A phenylalanine on a helix of the target, with a tyrosine on one side and an arginine on the other, sits at the heart of this binding site. The target is a HIT domain-containing protein from Verrucomicrobiae, possibly a single domain of it, and the binder is a 65-residue minibinder.

Target sequence: MVFHLGMEFQLHPRLAAGGFELGQVDSCRVLLKNHASFPWILIVPEVADGIEDLHQLDERRYAEVVGLIRRVSLFVADYFRPEKLNVGCIGNMVRQMHIHVVGRNSDDPAWPSTVWAYEGKSAYAPEAIRVAAREALGLE

Starting binder sequence: MTFAEILLKLIDKYQKMAKTEENRKKLSKLISKVRMTILQGGDIEKLKKIAKEFIDFVEKHILNQ

In silico complex, binder last:
């Protein structure tokens, strides 16, 4: 077996530690953020190091990633019925490209602020959402 | 079917019967509460509270619309 150094995508340790992997589709990892106060999905496109922001994707890959952002947004909206969605690609601390899709409600603990810097943690039970997300998004 | 799954199906059924956007939004909020409760571990006492809120809402606002 030929080992191809640098060909294999490595999920950033802080993203891996901060979430539960729901699966993958379109060469993107899809994770549930470990913060049960918010229905919070991360999309991590499998791209080369140094590609950190969406504009750096070529046209074909950009369209593919944006299409997945839409599909994940639809899933969150339908499954969790939030009042609003927040979608963002931040990356100031963890530079590996990842897109947040977060359901927001006026009674959530960060309202009306964004959740990107929210420090709280809470226990979660990912089993039901894993099943639903895998079916809705075609995750493997 | 679990208690939560039955509750979700009932809320969805009555949401389709609601005649006002206000009532549909309230029922959608109850669905949201069930989904968040499941995500947070499925506390049966929280699910029972949501079911009581749902029943009271239907009796007051849907069956009388």
């Amino acid at each position: 077996m030929v080992f191809h150094l640098g060909m294999e995508f490595q999920l950033h340790p802080r993203l891996a530690a901060g979430g539960f992997e729901l699966g993958q589709v379109d060469s993107c990892r899809v994770l549930l953020k470990n913060h049960a106060s918010f229905p919070w999905i991360l999309i991590v496109p499998e791209v080369a190091d140094g590609i950190e922001d969406l504009h750096q994707l070529d046209e074909r890959r950009y369209a593919e990633v944006v299409g997945l952002i839409r599909r994940v947004s639809l899933f969150v909206a339908d499954y969790f019925r939030p009042e609003k969605l927040n979608v963002g690609c931040i990356g100031n601390m963890v530079r590996q490209m990842h897109i947040h899709v977060v359901g927001r409600n006026s009674d959530d603990p960060a309202w009306p602020s964004t959740v990107w810097a929210y420090e709280g943690k809470s226990a979660y039970a990912p089993e039901a959402i894993r099943v639903a997300a895998r079916e809705a998004l075609g995750l493997e | 079917m679990t208690f939560a799954e039955i509750l979700l199906k009932l809320i969805d059924k009555y949401q389709k019967m609601a005649k006002t956007e206000e009532n549909r939004k309230k029922l959608s909020k109850l669905i949201s509460k069930v989904r968040m409760t499941i995500l947070q571990g499925g506390d049966i006492e929280k699910l029972k509270k949501i079911a009581k809120e749902f029943i009271d809402f239907v009796e007051k606002h849907i069956l009388n619309q």

All structures and binding outcomes here are computational predictions, presumably reasonable guesses but not measured results.

The starting binder meets the target mainly through its second helix. Its S32 and R35 hydrogen-bond to the backbone of target F80 and Y79, while its M36, L39 and Q40 lie against a patch formed by target A36, F38, P39 and F80. Binder I31 rests on target R81, which also takes a hydrogen bond from Q15 on the binder's first helix. Each candidate is made from the template, the best design so far, and compared with it. Every change is to the binder.

The first candidate, I31M+R35E, is far less likely to bind, by the model. In the template, I31 leans on target R81, and R35 lies along target Y79 and F80, bonding to the Y79 backbone. The candidate has no reliable pose, so its contacts cannot be read. Glutamate reverses the charge at 35 and cannot donate that hydrogen bond, a plausible cause, though the methionine may contribute. Neither change is kept.

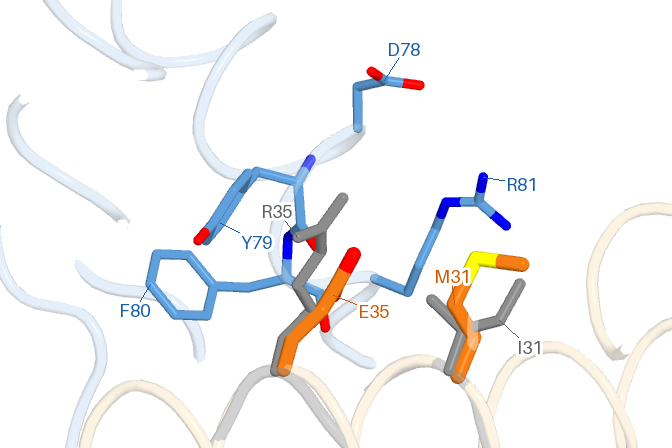
I31M+R35E laid onto the earlier design's pose near target Y79, F80 and R81, with old side chains gray, new ones orange and target residues blue. Each close-up shows one of several predicted models, with close polar atoms joined by dashes; the text goes by what most predictions agree on, which may be fewer bonds.

With S28N, predicted affinity increases. Serine at this second-helix position hardly reaches target R81, whereas asparagine rests against it and forms a hydrogen bond. The arginine also trades its bond to binder Q15 for a salt bridge with binder D12, and binder M36 picks up target S37. The slightly longer amide probably helps hold R81 between polar partners on two helices. S28N joins the template.

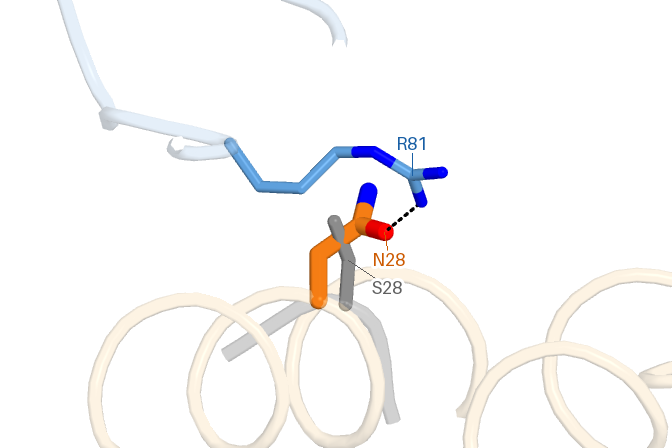
S28N beside target R81.

L39M underperforms in silico. Near the end of the binder's second helix, leucine touches target A36 and F80 and makes a backbone-to-backbone hydrogen bond with target A125. Methionine preserves all of this and adds target Y124, so the contacts do not explain the decline. Leucine stays.

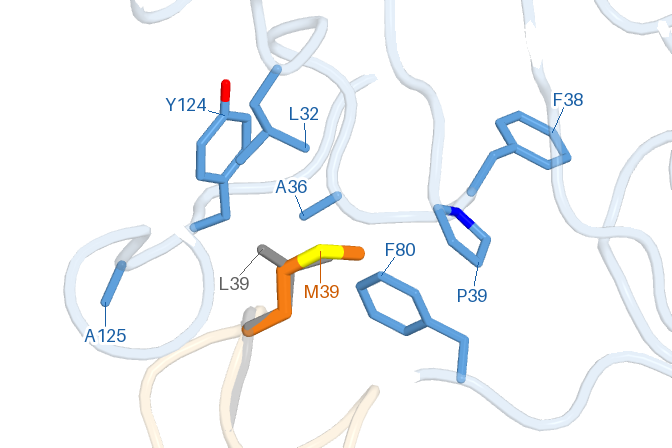
L39M among target A36, F80, Y124 and A125.

L39K is expected to reduce affinity sharply. Lysine still touches target F80, but reaches on to target I129 and bonds to the backbone of target H35 and F38. The backbone link to target A125 disappears, as do two other contacts of the template: binder K29's salt bridge with target D107 and binder R35's bond to the target Y79 side chain. Fitting a charge into this largely nonpolar spot seems to disturb the whole helix, and the change is dropped.

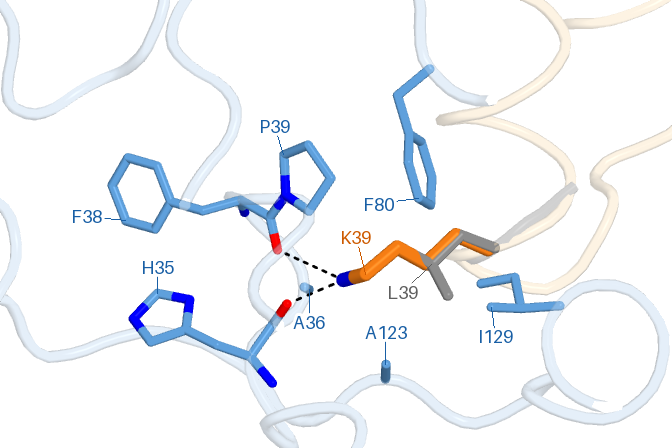
L39K with target H35, F38, F80 and I129.

For G41M, predicted affinity decreases steeply. The glycine lies in the loop after the binder's second helix and only grazes target A125. With methionine, the model finds no convincing placement for the binder. The turn may need glycine's backbone freedom, or there may be no room for a side chain. The template keeps G41.

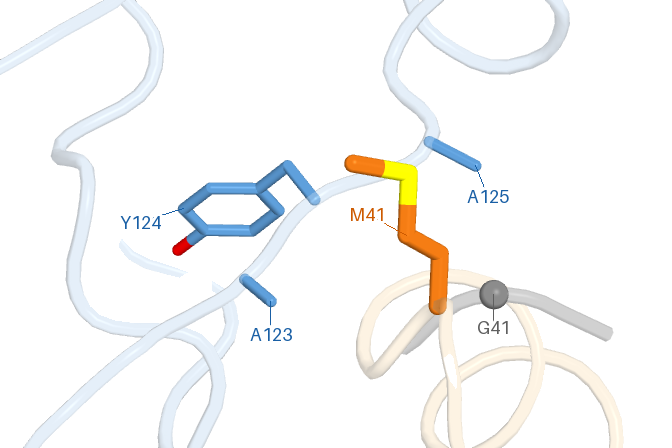
G41M near target A123, Y124 and A125.

S32W makes the binder much more likely to bind, by the model. Serine offers a hydrogen bond to the backbone of target F80. Tryptophan gives that up and spreads its ring across target P39, F80, P82, G103, R104 and N105, while binder K29 settles against N105. The indole appears to fill a hollow that serine leaves open, burying enough surface to outweigh the lost bond. The template now carries S28N+S32W.

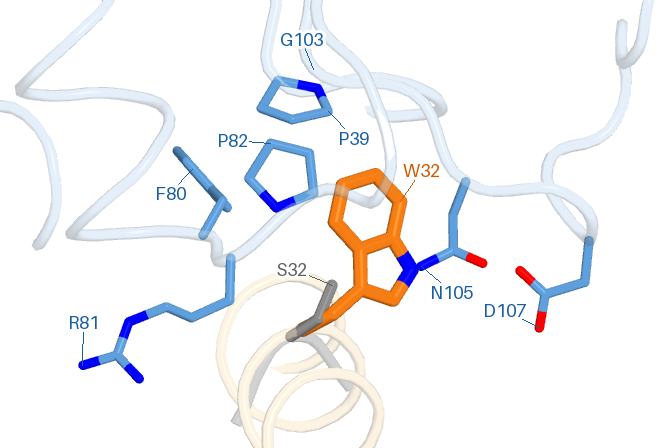
S32W among target P39, F80, P82, G103 and N105.

Next is L39P, which is expected to reduce affinity. Proline retains the backbone bond to target A125 but exchanges leucine's contacts with target A36 and F80 for one with Y124. Its binder neighbor Q40 loses a hydrogen bond to the target A36 backbone. Proline has no amide hydrogen and a constrained backbone, so it may distort this end of the helix. It is not adopted.

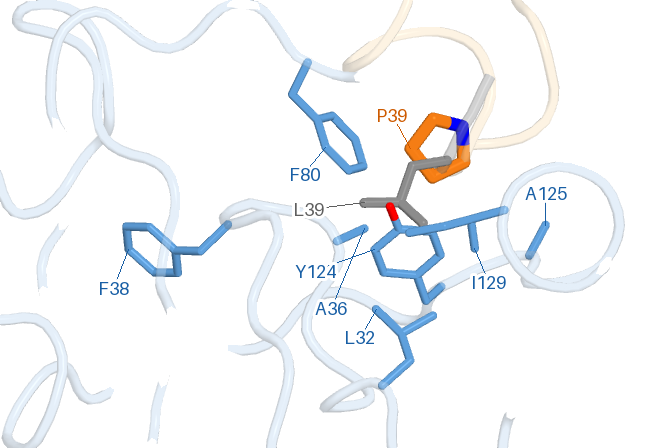
L39P with target A36, F80, Y124 and A125.

K29L+R35Y underperforms in silico by a wide margin. Leucine at 29 loses lysine's salt bridge with target D107 and nearly all contact with target N105. Tyrosine at 35 still lies on target Y79 and F80, but makes neither of arginine's hydrogen bonds to Y79. Binder W32 comes off target F80, and binder M36 off target S37 and F38. New contacts, including a bond from W32 to target D107, evidently do not compensate. Either substitution could be responsible, and both are discarded.

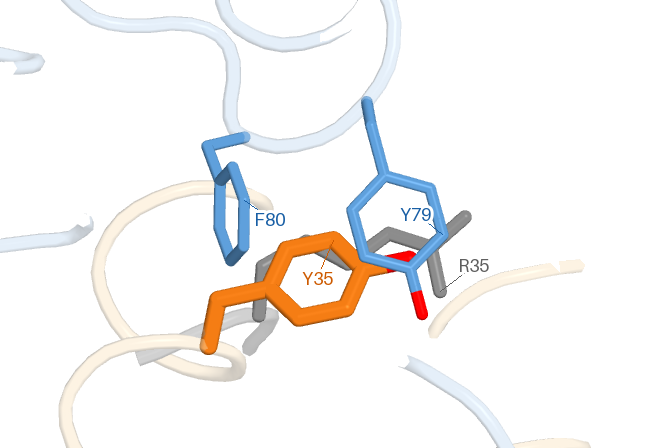
R35Y against target Y79 and F80.

L39A+F54N is expected to enhance affinity. Alanine lets go of target A36 and F80, touches Y124 and holds the backbone bond to A125. Position 54, on the binder's third helix, has no lasting target contact as either residue. A small side chain at 39 may let the helix seat more comfortably, but this candidate alone cannot separate the two effects. Both changes enter the template.

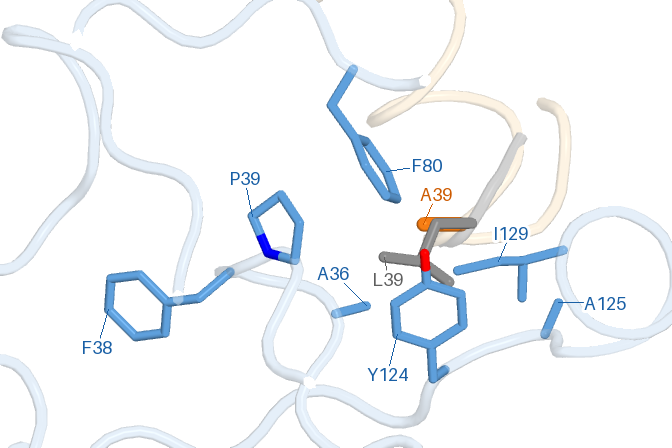
L39A with target A36, F80, Y124 and A125.

N28K is less likely to bind, by the model. Lysine still lies against target R81, but its hydrogen bond goes to the backbone of target P82 instead. Binder Q15 regains its bond to R81, while binder K29 loses one to target N105. A positive charge is probably a poorer neighbor for the arginine than a neutral amide that can accept its hydrogen bond. N28 remains.

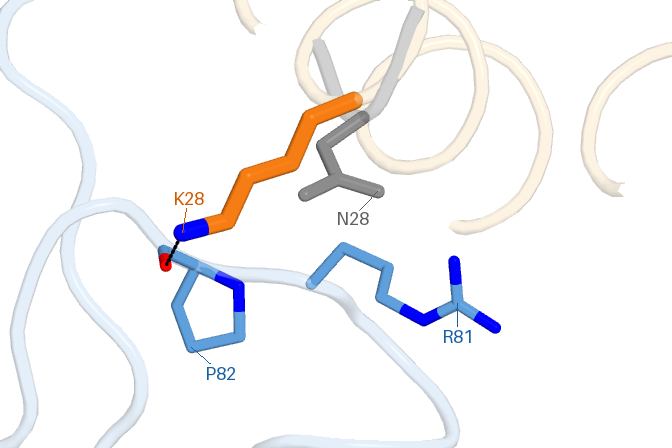
N28K beside target R81 and P82.

Predicted affinity decreases with R35N. Asparagine maintains contact with target Y79 and F80 and the hydrogen bond to the Y79 backbone, but lacks arginine's bond to the tyrosine side chain. The shorter residue seems able to do only part of arginine's job, and the template is unchanged.

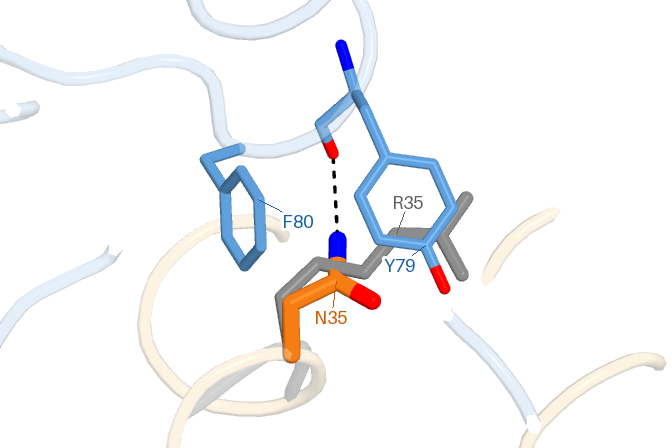
R35N against target Y79 and F80.

The double change N28Q+R35Q underperforms in silico. Glutamine at 28 bonds to the backbone of target R81 and P82, where asparagine bonds to the R81 side chain. Glutamine at 35 reproduces arginine's contacts, including its hydrogen bonds to target Y79. Binder Q15 and W32 even gain bonds to target R81 and D107, respectively. The contacts give no clear reason for the result, though the shifted bonding at 28 or the missing charge at 35 could matter. Neither change goes forward.

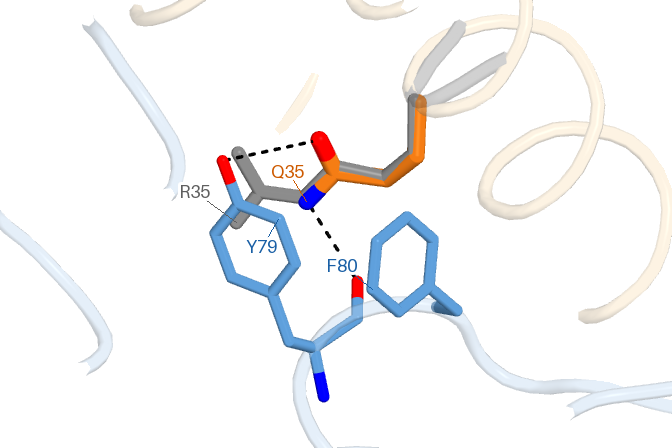
R35Q against target Y79 and F80.

A39M is expected to reduce affinity. Methionine keeps alanine's contact with target Y124 and its backbone bond to A125, and also reaches target F80. Extra contact at this position again comes with a poorer prediction, which suggests that the space is tight. Alanine stays.

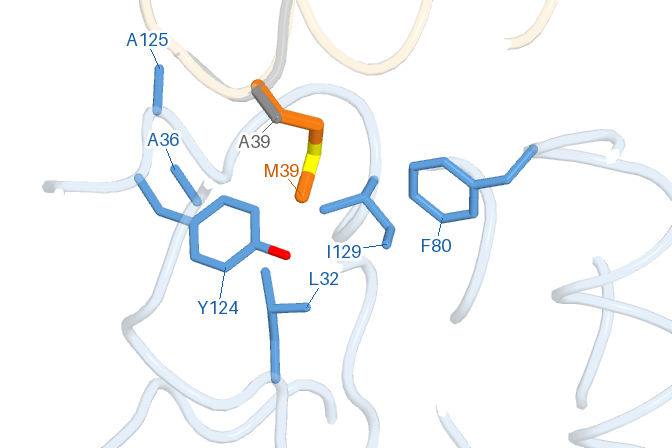
A39M among target F80, Y124 and A125.

With D12E+I38A, the binder is less likely to bind, by the model. Glutamate on the first helix forms a salt bridge with target R81, just as aspartate does. On the second helix, isoleucine only brushes target A125 and A128, and alanine brushes A125 alone. These small differences leave the outcome unexplained. A more flexible salt bridge or weaker packing within the binder are both possible, and the template retains D12 and I38.

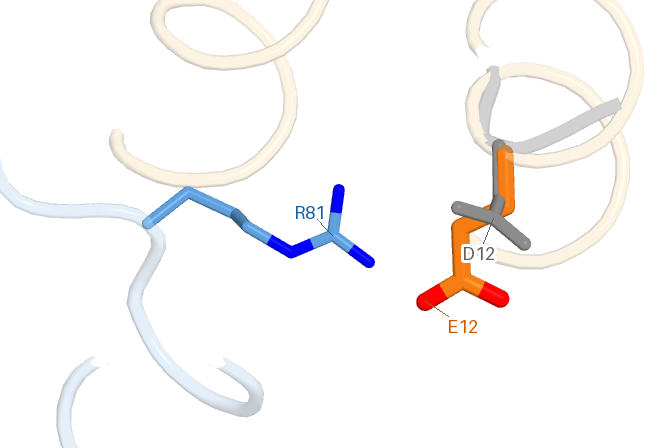
D12E beside target R81.

A39L restores the original leucine with N54 still in place, and predicted affinity decreases. Leucine recovers target A36 and F80 while keeping Y124 and the backbone bond to A125. Because only position 39 differs, this shows that the model prefers alanine in its own right, perhaps because bulk here hinders the fit of the rest of the helix. Whether F54N adds anything remains open. A39 is retained.

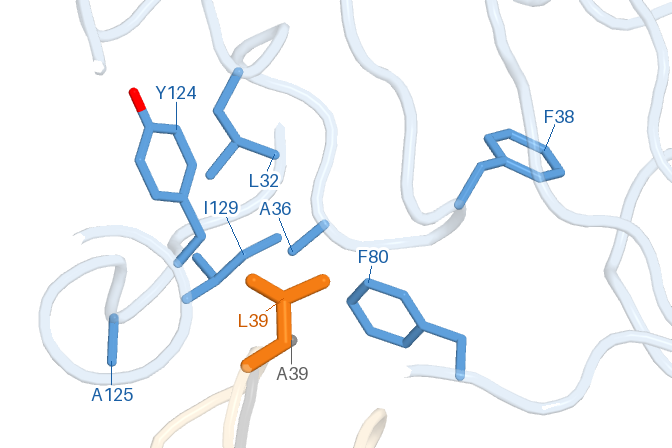
A39L among target A36, F80, Y124 and A125.

R35V is expected to reduce affinity greatly. Valine touches target Y79 and F80, but its side chain can form no hydrogen bonds, and those to Y79 vanish. Asparagine, which preserves the bond to the backbone, costs less, so polar anchoring appears to matter here beyond simple packing. Valine's branched shape is also less suited to a helix. The template keeps arginine.

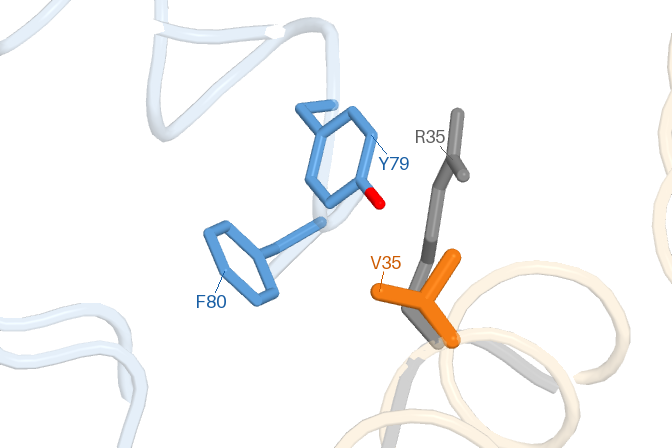
R35V against target Y79 and F80.

I31L leaves predicted affinity about the same. Leucine rests on target R81 as isoleucine does, and either presumably supplies enough nonpolar surface for the arginine's stalk. With no clear gain, I31 stays.

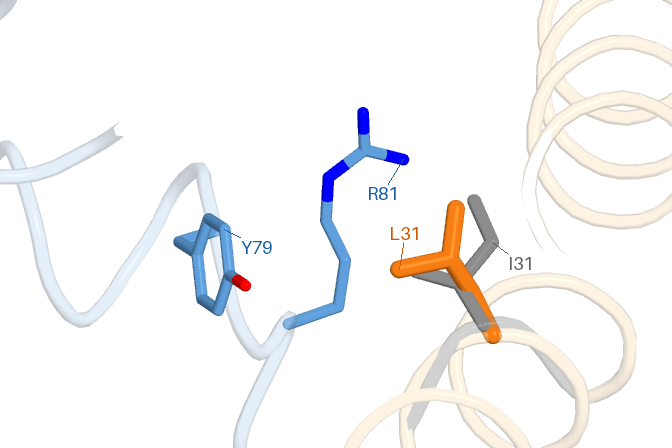
I31L near target Y79 and R81.

The best design overall carries S28N+S32W+L39A+F54N. By the model it is far more likely to bind than the starting design, and its interface is predicted with confidence.

Final binder sequence: MTFAEILLKLIDKYQKMAKTEENRKKLNKLIWKVRMTIAQGGDIEKLKKIAKENIDFVEKHILNQ

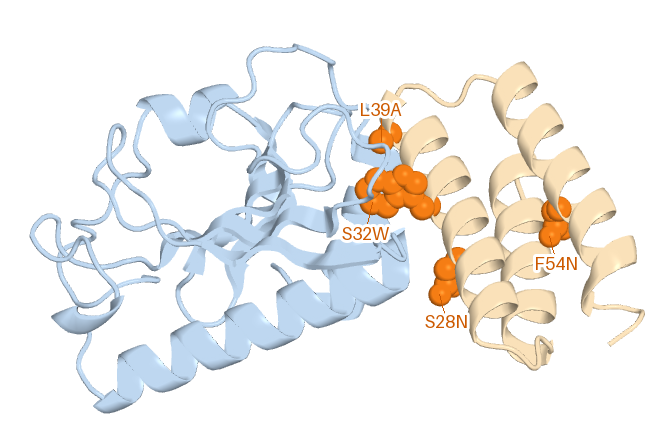
The final complex, with the target pale blue, the binder pale orange and the side chains that differ from the start shown as orange spheres.

For this target, the predictions favor a helix laid across Y79, F80 and R81, with a large aromatic side chain at binder position 32. Tryptophan there covers the surface from target P39 and F80 to N105 and gives the largest predicted gain. Binder position 35 is best served by arginine, which both lies along target Y79 and F80 and hydrogen-bonds to Y79. Around target R81, the favored arrangement is a short neutral amide at binder 28, aspartate at 12 and isoleucine or leucine at 31. Binder K29 pairs with target D107 and N105, and binder M36 and Q40 cover the target loop from A36 to P39, although none of these three is tested alone.

At binder position 39, the predictions favor alanine, with its backbone bonded to target A125, followed by glycine at 41. They disfavor bulk, charge or proline at 39, methionine at 41, lysine at 28, and replacements for R35, especially those that lose its hydrogen bonds. Added bulk helps in the model at 32, where the target seems to have room for it, while at 39 alanine does better than larger side chains that touch more of the target.